Side-chain swaps in a minibinder against holo-[acyl-carrier-protein] synthase

The target, holo-[acyl-carrier-protein] synthase from Streptococcus agalactiae serotype V: MIVGHGIDLQEIEAITKAYERNQRFAERVLTEQELLLFKGISNPKRQMSFLTGRWAAKEAYSKALGTGIGKVNFHDIEILSDDKGAPLITKEPFNGKSFVSISHSGNYAQASVILEEEK

The starting binder, 68 residues long: DPLFDFWEKVKTDPSLDFDDVFDQGEEAYDRFVKENGGPEFSEREQEVFGSTPLDFMKHIVFYHFFNN

The site is largely helical. Binder helix 2 lies against target Phe25 and the basic residues Arg24, Arg28 and Lys71. Binder helix 4 runs from target Ser62 and Phe74, past Trp55, to the helix bearing Ala14, Lys17, Ala18 and Arg21. A binder loop rests on target Thr67.

The structures and binding effects described here may be plausible, but all are computed predictions and none is a measurement. Each variant is built on and compared with the working design, meaning the best sequence so far. Swaps always refer to binder positions.

1. Leu54Met alters a helix 4 residue that sits among target Lys58, Glu59, Ser62, Asn73 and Phe74. The swap is predicted to be neutral, and the starting sequence remains the working design. Methionine keeps these neighbours and adds target Val72, while binder Thr52 loses touch with target Ser62. The spot seems to accept either hydrophobic side chain.

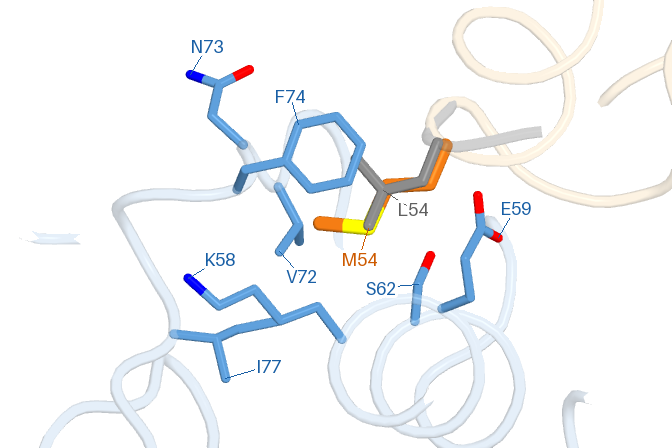
Leu54Met, with the old side chain in gray, the new one in orange and target residues, including Glu59, Val72 and Phe74, in blue. Here and below, any dashes link polar atoms that lie close in one sampled model; a bond that most other predictions lack is treated as absent in the text.

2. Phe65Leu replaces a ring near the end of helix 4 that touches target Ala18, Arg21 and Phe25. Predicted binding is greatly improved, and Leu65 enters the working design. Leucine retains the contacts with Ala18 and Arg21, including a backbone hydrogen bond to the arginine, and binder Phe66 now reaches Arg21 too. A smaller side chain may let the two helices settle together more comfortably.

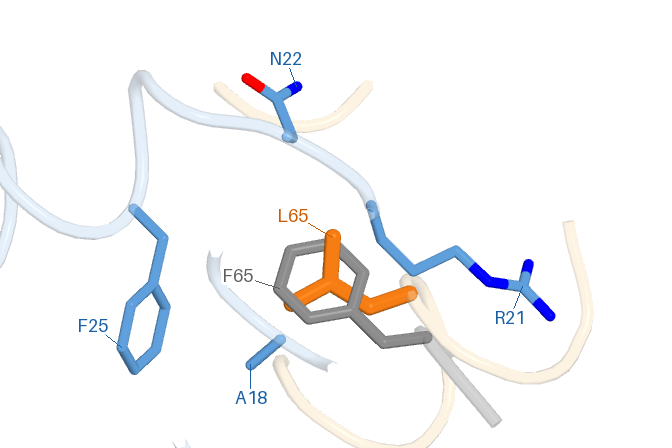
Phe65Leu beside target Ala18, Arg21 and Phe25.

3. Phe4Leu lies in helix 1, where the phenylalanine makes no lasting contact with the target. Predicted binding is unchanged, so Phe4 stays. Leucine is equally removed from the interface, which probably explains the indifference.

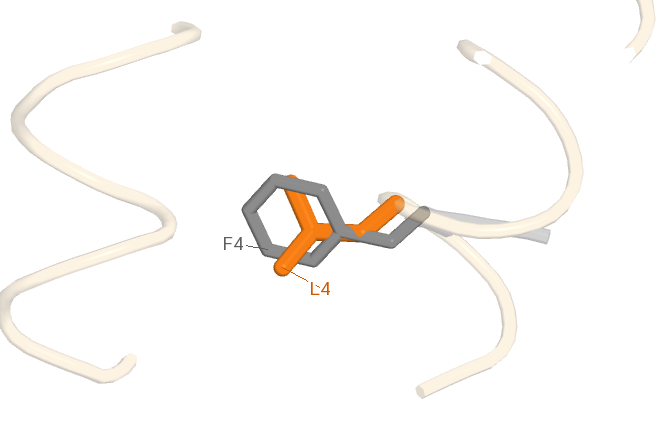
Phe4Leu, with no target residue near enough to be drawn.

4. Phe18Tyr/Pro39Thr/Asp55Lys changes three regions. Phe18 in helix 2 lies against target Asn22, Arg24, Phe25 and Arg28, loop residue Pro39 touches target Thr67, and Asp55 in helix 4 sits near the like-charged target Glu59. The combination is predicted to be strongly deleterious and is dropped. Tyr18 and Thr39 hydrogen-bond to the target backbone at Phe25 and Gly68, respectively, while Lys55 pairs with target Asp8 but approaches target Lys63. Burying a hydroxyl or introducing a new repulsion may outweigh the added bonds, though no single swap can be blamed.

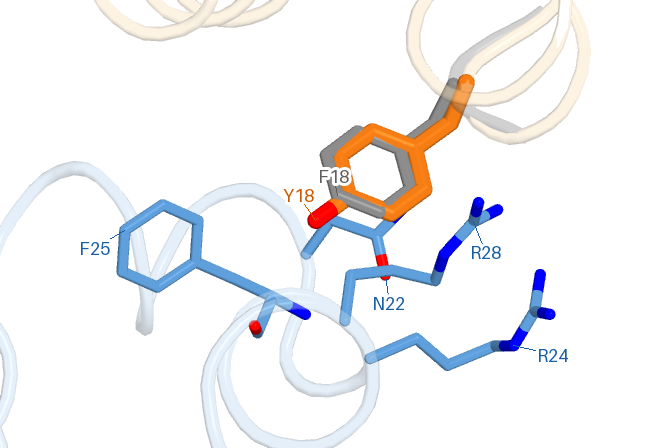
Phe18Tyr among target Asn22, Arg24, Phe25 and Arg28.

5. Leu65Trp/Phe66Thr changes adjacent helix 4 residues, both touching target Ala18 and Arg21, with Phe66 also on Lys17. Predicted binding is sharply reduced, and the working design stands. Trp65 reaches target Phe25, but binder Val61 loses its hold on that ring, and Thr66 only grazes Arg21. Crowding at 65 and lost surface coverage at 66 are both plausible causes.

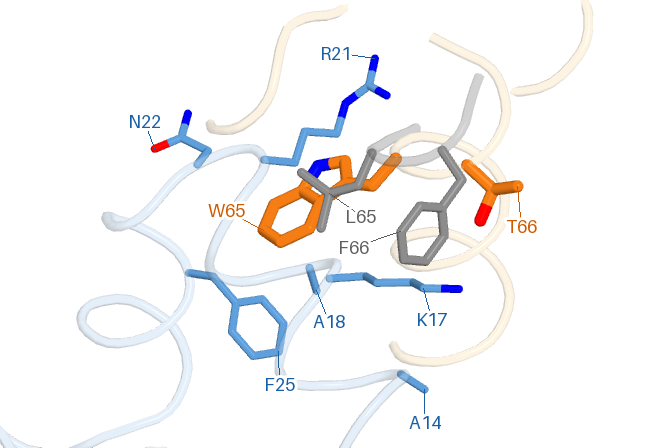
Leu65Trp/Phe66Thr facing target Lys17, Ala18, Arg21 and Phe25.

6. Phe22Glu puts an acid in place of a helix 2 ring that lies against target Arg28 and Phe74. The swap is predicted to be strongly deleterious, so Phe22 is retained. The variant cannot be placed reliably on the target, leaving no new contacts to interpret. The position probably needs a broad nonpolar face, even with an arginine close by.

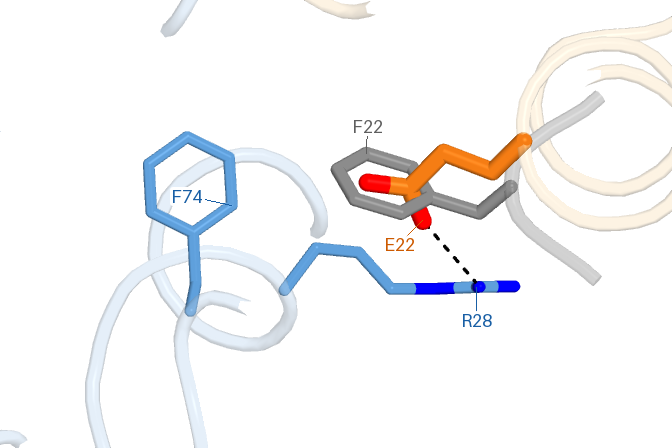
Phe22Glu near target Arg28 and Phe74.

7. Asp23Pro/Glu40Gln/Phe66Tyr replaces a salt-bridge partner of target Arg28, a loop residue on target Thr67, and the ring against target Lys17, Ala18 and Arg21. Predicted binding is greatly reduced, and none of the swaps is adopted. Here too the bound arrangement is uncertain. Proline is a reasonable suspect, since it removes the charge at 23 and may distort helix 2, but its effect is not isolated.

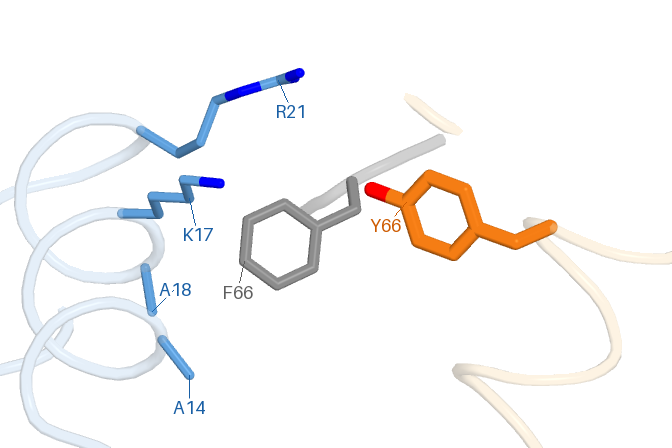
Phe66Tyr near target Ala14, Lys17, Ala18 and Arg21, with the variant laid onto the earlier design's pose.

8. Phe18Ala/Glu40Arg alters the ring surrounded by target Asn22, Arg24, Phe25 and Arg28, and reverses the loop charge beside target Thr67. The pair is predicted to be deleterious and is set aside. Arg40 still meets Thr67, whereas Ala18 keeps only a faint contact with Asn22. Loss of the ring's packing is the likelier explanation, as a methyl group cannot fill the same space.

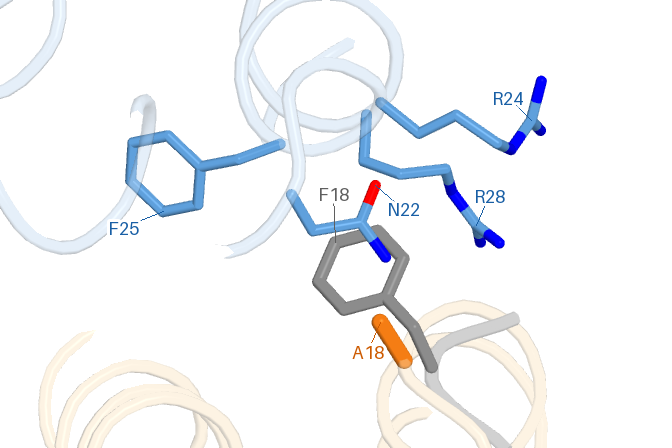
Phe18Ala opposite target Asn22, Arg24, Phe25 and Arg28.

9. Phe22Trp/Glu40Lys/Leu54Met changes the ring on target Arg28 and Phe74, the loop residue on target Thr67, and the leucine beside target Ser62 and Phe74. Predicted binding is improved, and all three swaps join the working design. Trp22 adds target Phe25 to the old contacts, Met54 adds target Val72, and Lys40 has no consistent partner. Since Leu54Met alone appears neutral in variant 1, the larger ring at 22 is an attractive explanation, although the gain belongs to the set.

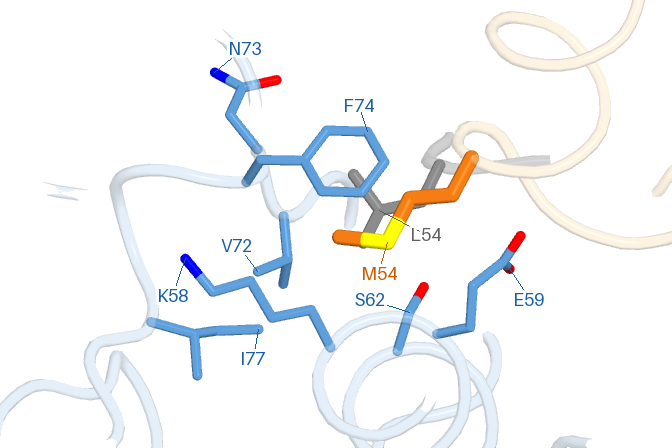
Leu54Met amid target Lys58, Glu59, Ser62, Val72 and Phe74.

10. Met54Phe places a ring where methionine meets target Lys58, Glu59, Ser62 and Val72 through Phe74. The predicted effect is neutral, and Met54 stays. Phenylalanine extends to target Ile77, and binder Asp55 gains a backbone hydrogen bond with target Glu59. This position appears to tolerate several hydrophobic shapes without rewarding the extra reach.

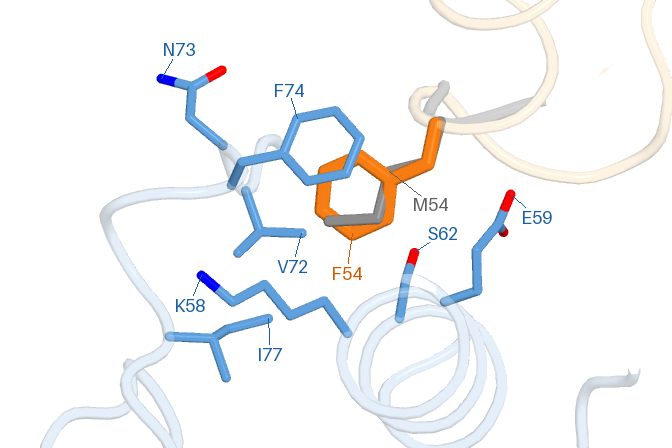
Met54Phe with target Glu59, Ser62, Phe74 and Ile77.

11. Asp19Phe replaces a helix 2 acid that forms salt bridges with target Arg24 and Arg28. Predicted binding is reduced, so the aspartate is kept. The ring lies against both arginines but cannot offset their charge, suggesting that charge pairing is worth more here than added packing.

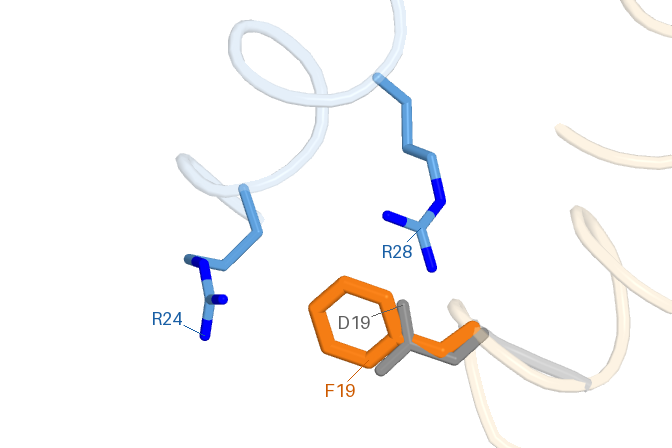
Asp19Phe next to target Arg24 and Arg28.

12. Glu26Lys/Pro39Asp changes a helix 2 residue that makes a backbone hydrogen bond with target Lys71, along with the proline on target Thr67. Together they are predicted to be neutral, and neither is carried forward. Lys26 gives up that bond and just brushes target Asn73, while Asp39 stays on Thr67. Both positions seem permissive, unless opposing effects cancel.

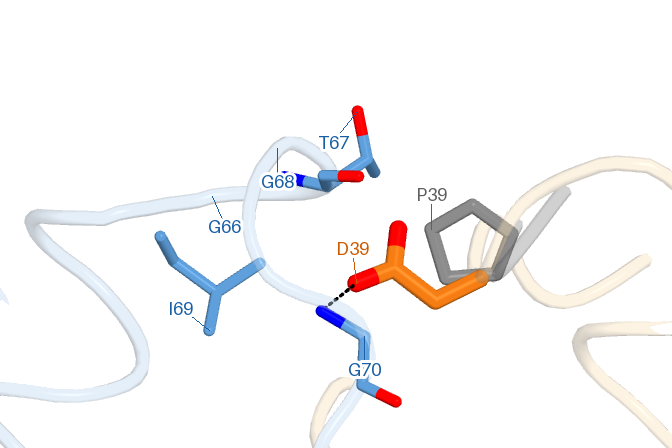
Pro39Asp by the target loop from Gly66 to Gly70, including Thr67.

13. Trp22Glu/Val61Ile alters two residues that touch target Phe25, the tryptophan also meeting target Arg28 and Phe74. A large reduction in binding is predicted, and the variant is discarded. Ile61 keeps its contact with Phe25. Glu22 forms a salt bridge with Arg28 but leaves both target rings, and binder Asp23 loses its own bridge to that arginine. Read with variant 6, this suggests that an ion pair cannot substitute for aromatic packing at 22.

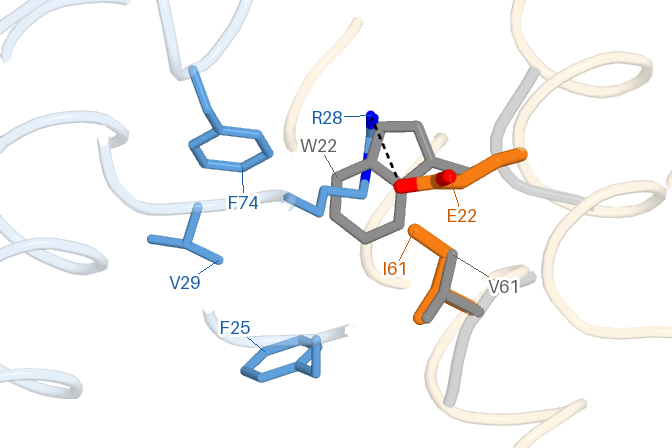
Trp22Glu/Val61Ile around target Phe25, Arg28, Val29 and Phe74.

14. Asp30Gln/Leu65Ile/Phe66Asp changes the helix 2 acid paired with target Lys71 and the two residues that together cover target Lys17, Ala18 and Arg21. The set is predicted to be strongly deleterious and is not kept. Gln30 scarcely reaches Lys71, Ile65 preserves the leucine's contacts, and Asp66 trades the ring's packing for a salt bridge with Lys17. Binder Val61 also parts from target Phe25. The lost charge at 30 and lost nonpolar surface at 66 could both contribute, as could the branched shape of isoleucine.

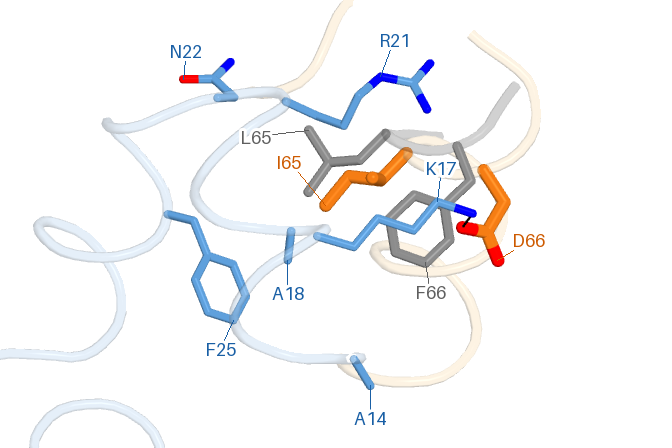
Leu65Ile/Phe66Asp alongside target Lys17, Ala18, Arg21 and Phe25.

15. Glu26Leu/Leu65Tyr replaces the residue with a backbone hydrogen bond to target Lys71 and the leucine on target Ala18 and Arg21. Predicted binding is much reduced, leaving the working design as it is. Leu26 finds no regular partner, and Tyr65 reaches target Phe25 while binder Val61 loses it. Given the apparent tolerance at 26 in variant 12 and the pattern of variants 2 and 5, a bulky ring at 65 is the more probable cause.

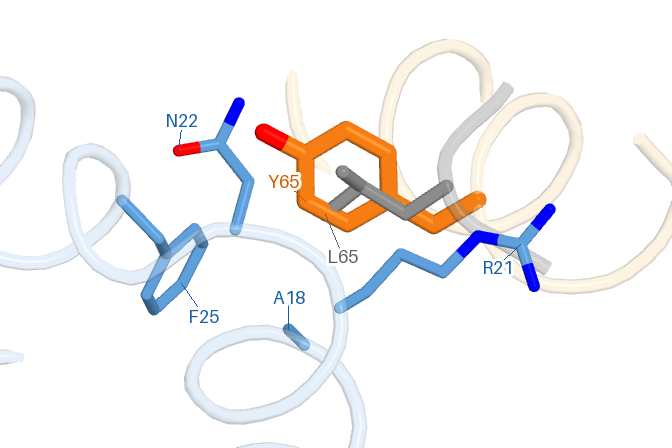
Leu65Tyr against target Ala18, Arg21, Asn22 and Phe25.

16. Asn68Ser shortens the binder's C-terminal residue, which only skims target Arg21. Binding is predicted to be unchanged, and Asn68 remains. Serine makes no persistent contact, consistent with a chain end that contributes little.

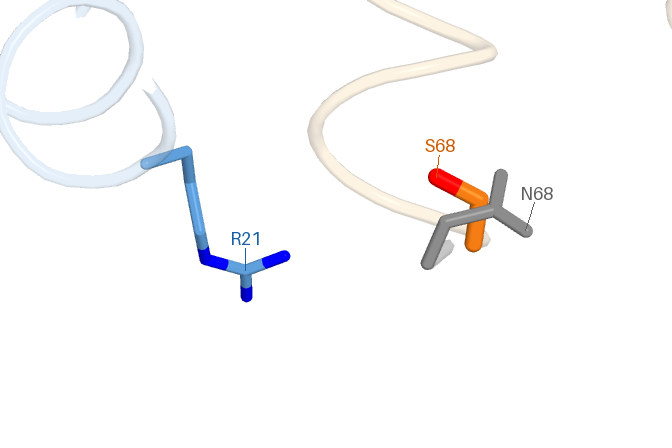
Asn68Ser in the vicinity of target Arg21.

17. Glu26His/Pro53Gln/Phe62Lys spans both interface helices. Glu26 has its backbone hydrogen bond with target Lys71, Pro53 lightly touches target Ser62, and Phe62 rests on target Ala18 and Phe25. The variant is predicted to be strongly deleterious and is dropped. Gln53 hydrogen-bonds to the backbone of target Val72, but His26 and Lys62 merely graze target Asn73 and Ala14, respectively, and binder Phe66 loses Ala18. Exchanging a ring for a charge on this nonpolar patch probably costs the most, though the swaps are not separated.

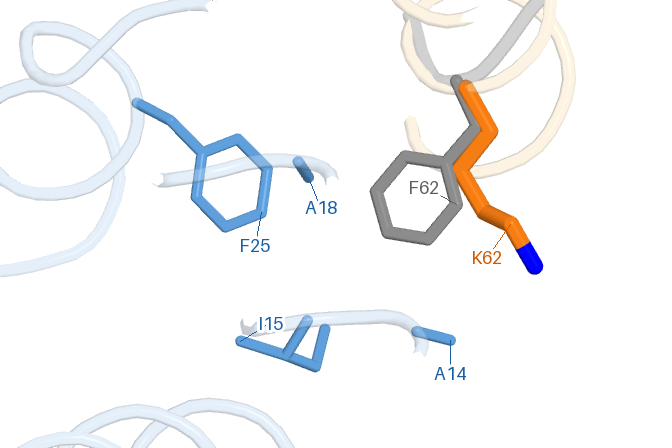
Phe62Lys over target Ala14, Ile15, Ala18 and Phe25.

18. Tyr29Ser/Phe66Tyr changes a helix 2 ring lying on target Lys71 and the helix 4 ring on target Lys17, Ala18 and Arg21. The pair is predicted to be beneficial, and both swaps enter the working design. Tyr66 stays against Lys17 and Ala18, hydrogen-bonds to the backbone of target Ala14, and makes a backbone hydrogen bond with Arg21. Ser29 still touches Lys71, now joined by binder Val33, and binder Phe62 picks up target Ile15 and Trp55. Tyrosine may help by adding a polar anchor while keeping the ring, in which case the loss in variant 7 would stem from the accompanying swaps. The smaller residue at 29 may also contribute.

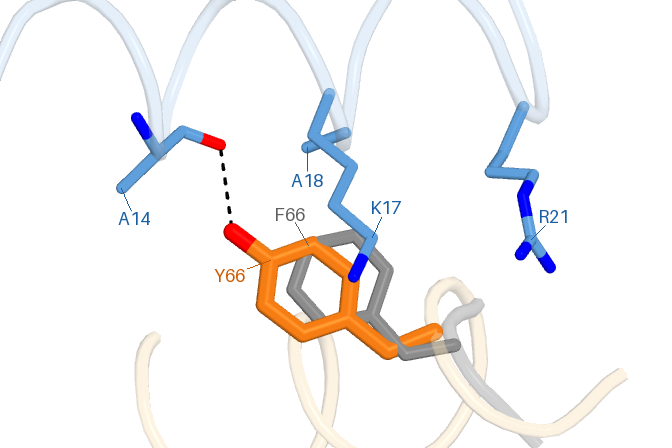
Phe66Tyr beside target Ala14, Lys17, Ala18 and Arg21.

The best design overall is variant 18: DPLFDFWEKVKTDPSLDFDDVWDQGEEASDRFVKENGGPKFSEREQEVFGSTPMDFMKHIVFYHLYNN

It carries Phe22Trp/Tyr29Ser/Glu40Lys/Leu54Met/Phe65Leu/Phe66Tyr. Its predicted binding is greatly improved over the start, and its interface is modelled with confidence.

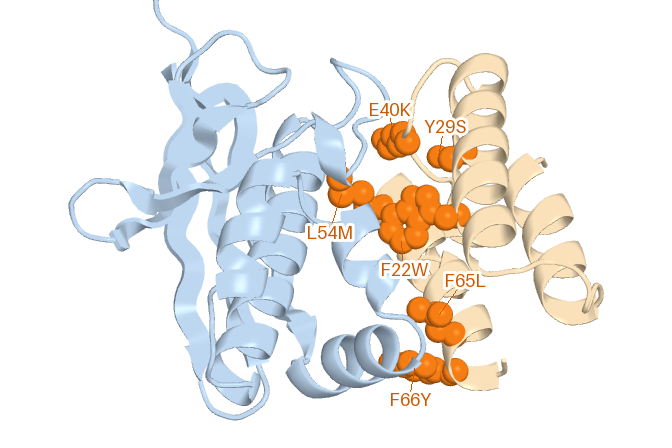
The whole final complex, with the target in pale blue, the binder in pale orange and side chains that differ from the start as orange spheres.

For this target, the predictions favor a nonpolar core around target Phe25, edged with acids that meet the target's basic residues. On binder helix 2, that means phenylalanine at 18 and a large aromatic at 22, with Asp19 and Asp23 facing the target's Arg24 and Arg28 patch and Asp30 facing its Lys71. Of these acids, only Asp19 is tested alone.

On binder helix 4, the predictions favor leucine at 65, the clearest gain from a single swap, flanked by rings at 62 and 66, with tyrosine at 66 in the best design. Val61 lies on target Phe25, and position 54 accepts leucine, methionine or phenylalanine about equally. Binder positions 4 and 68 appear to matter little.

The swaps to avoid are an acid at 22, loss of the acid at 19 and an aromatic ring at 65. Combined variants also argue, less directly, against alanine at 18, proline at 23, lysine at 62 and small polar residues at 66. Across the series, a new hydrogen bond or salt bridge does not rescue predicted binding when the variant also gives up aromatic packing at 22, 62 or 66.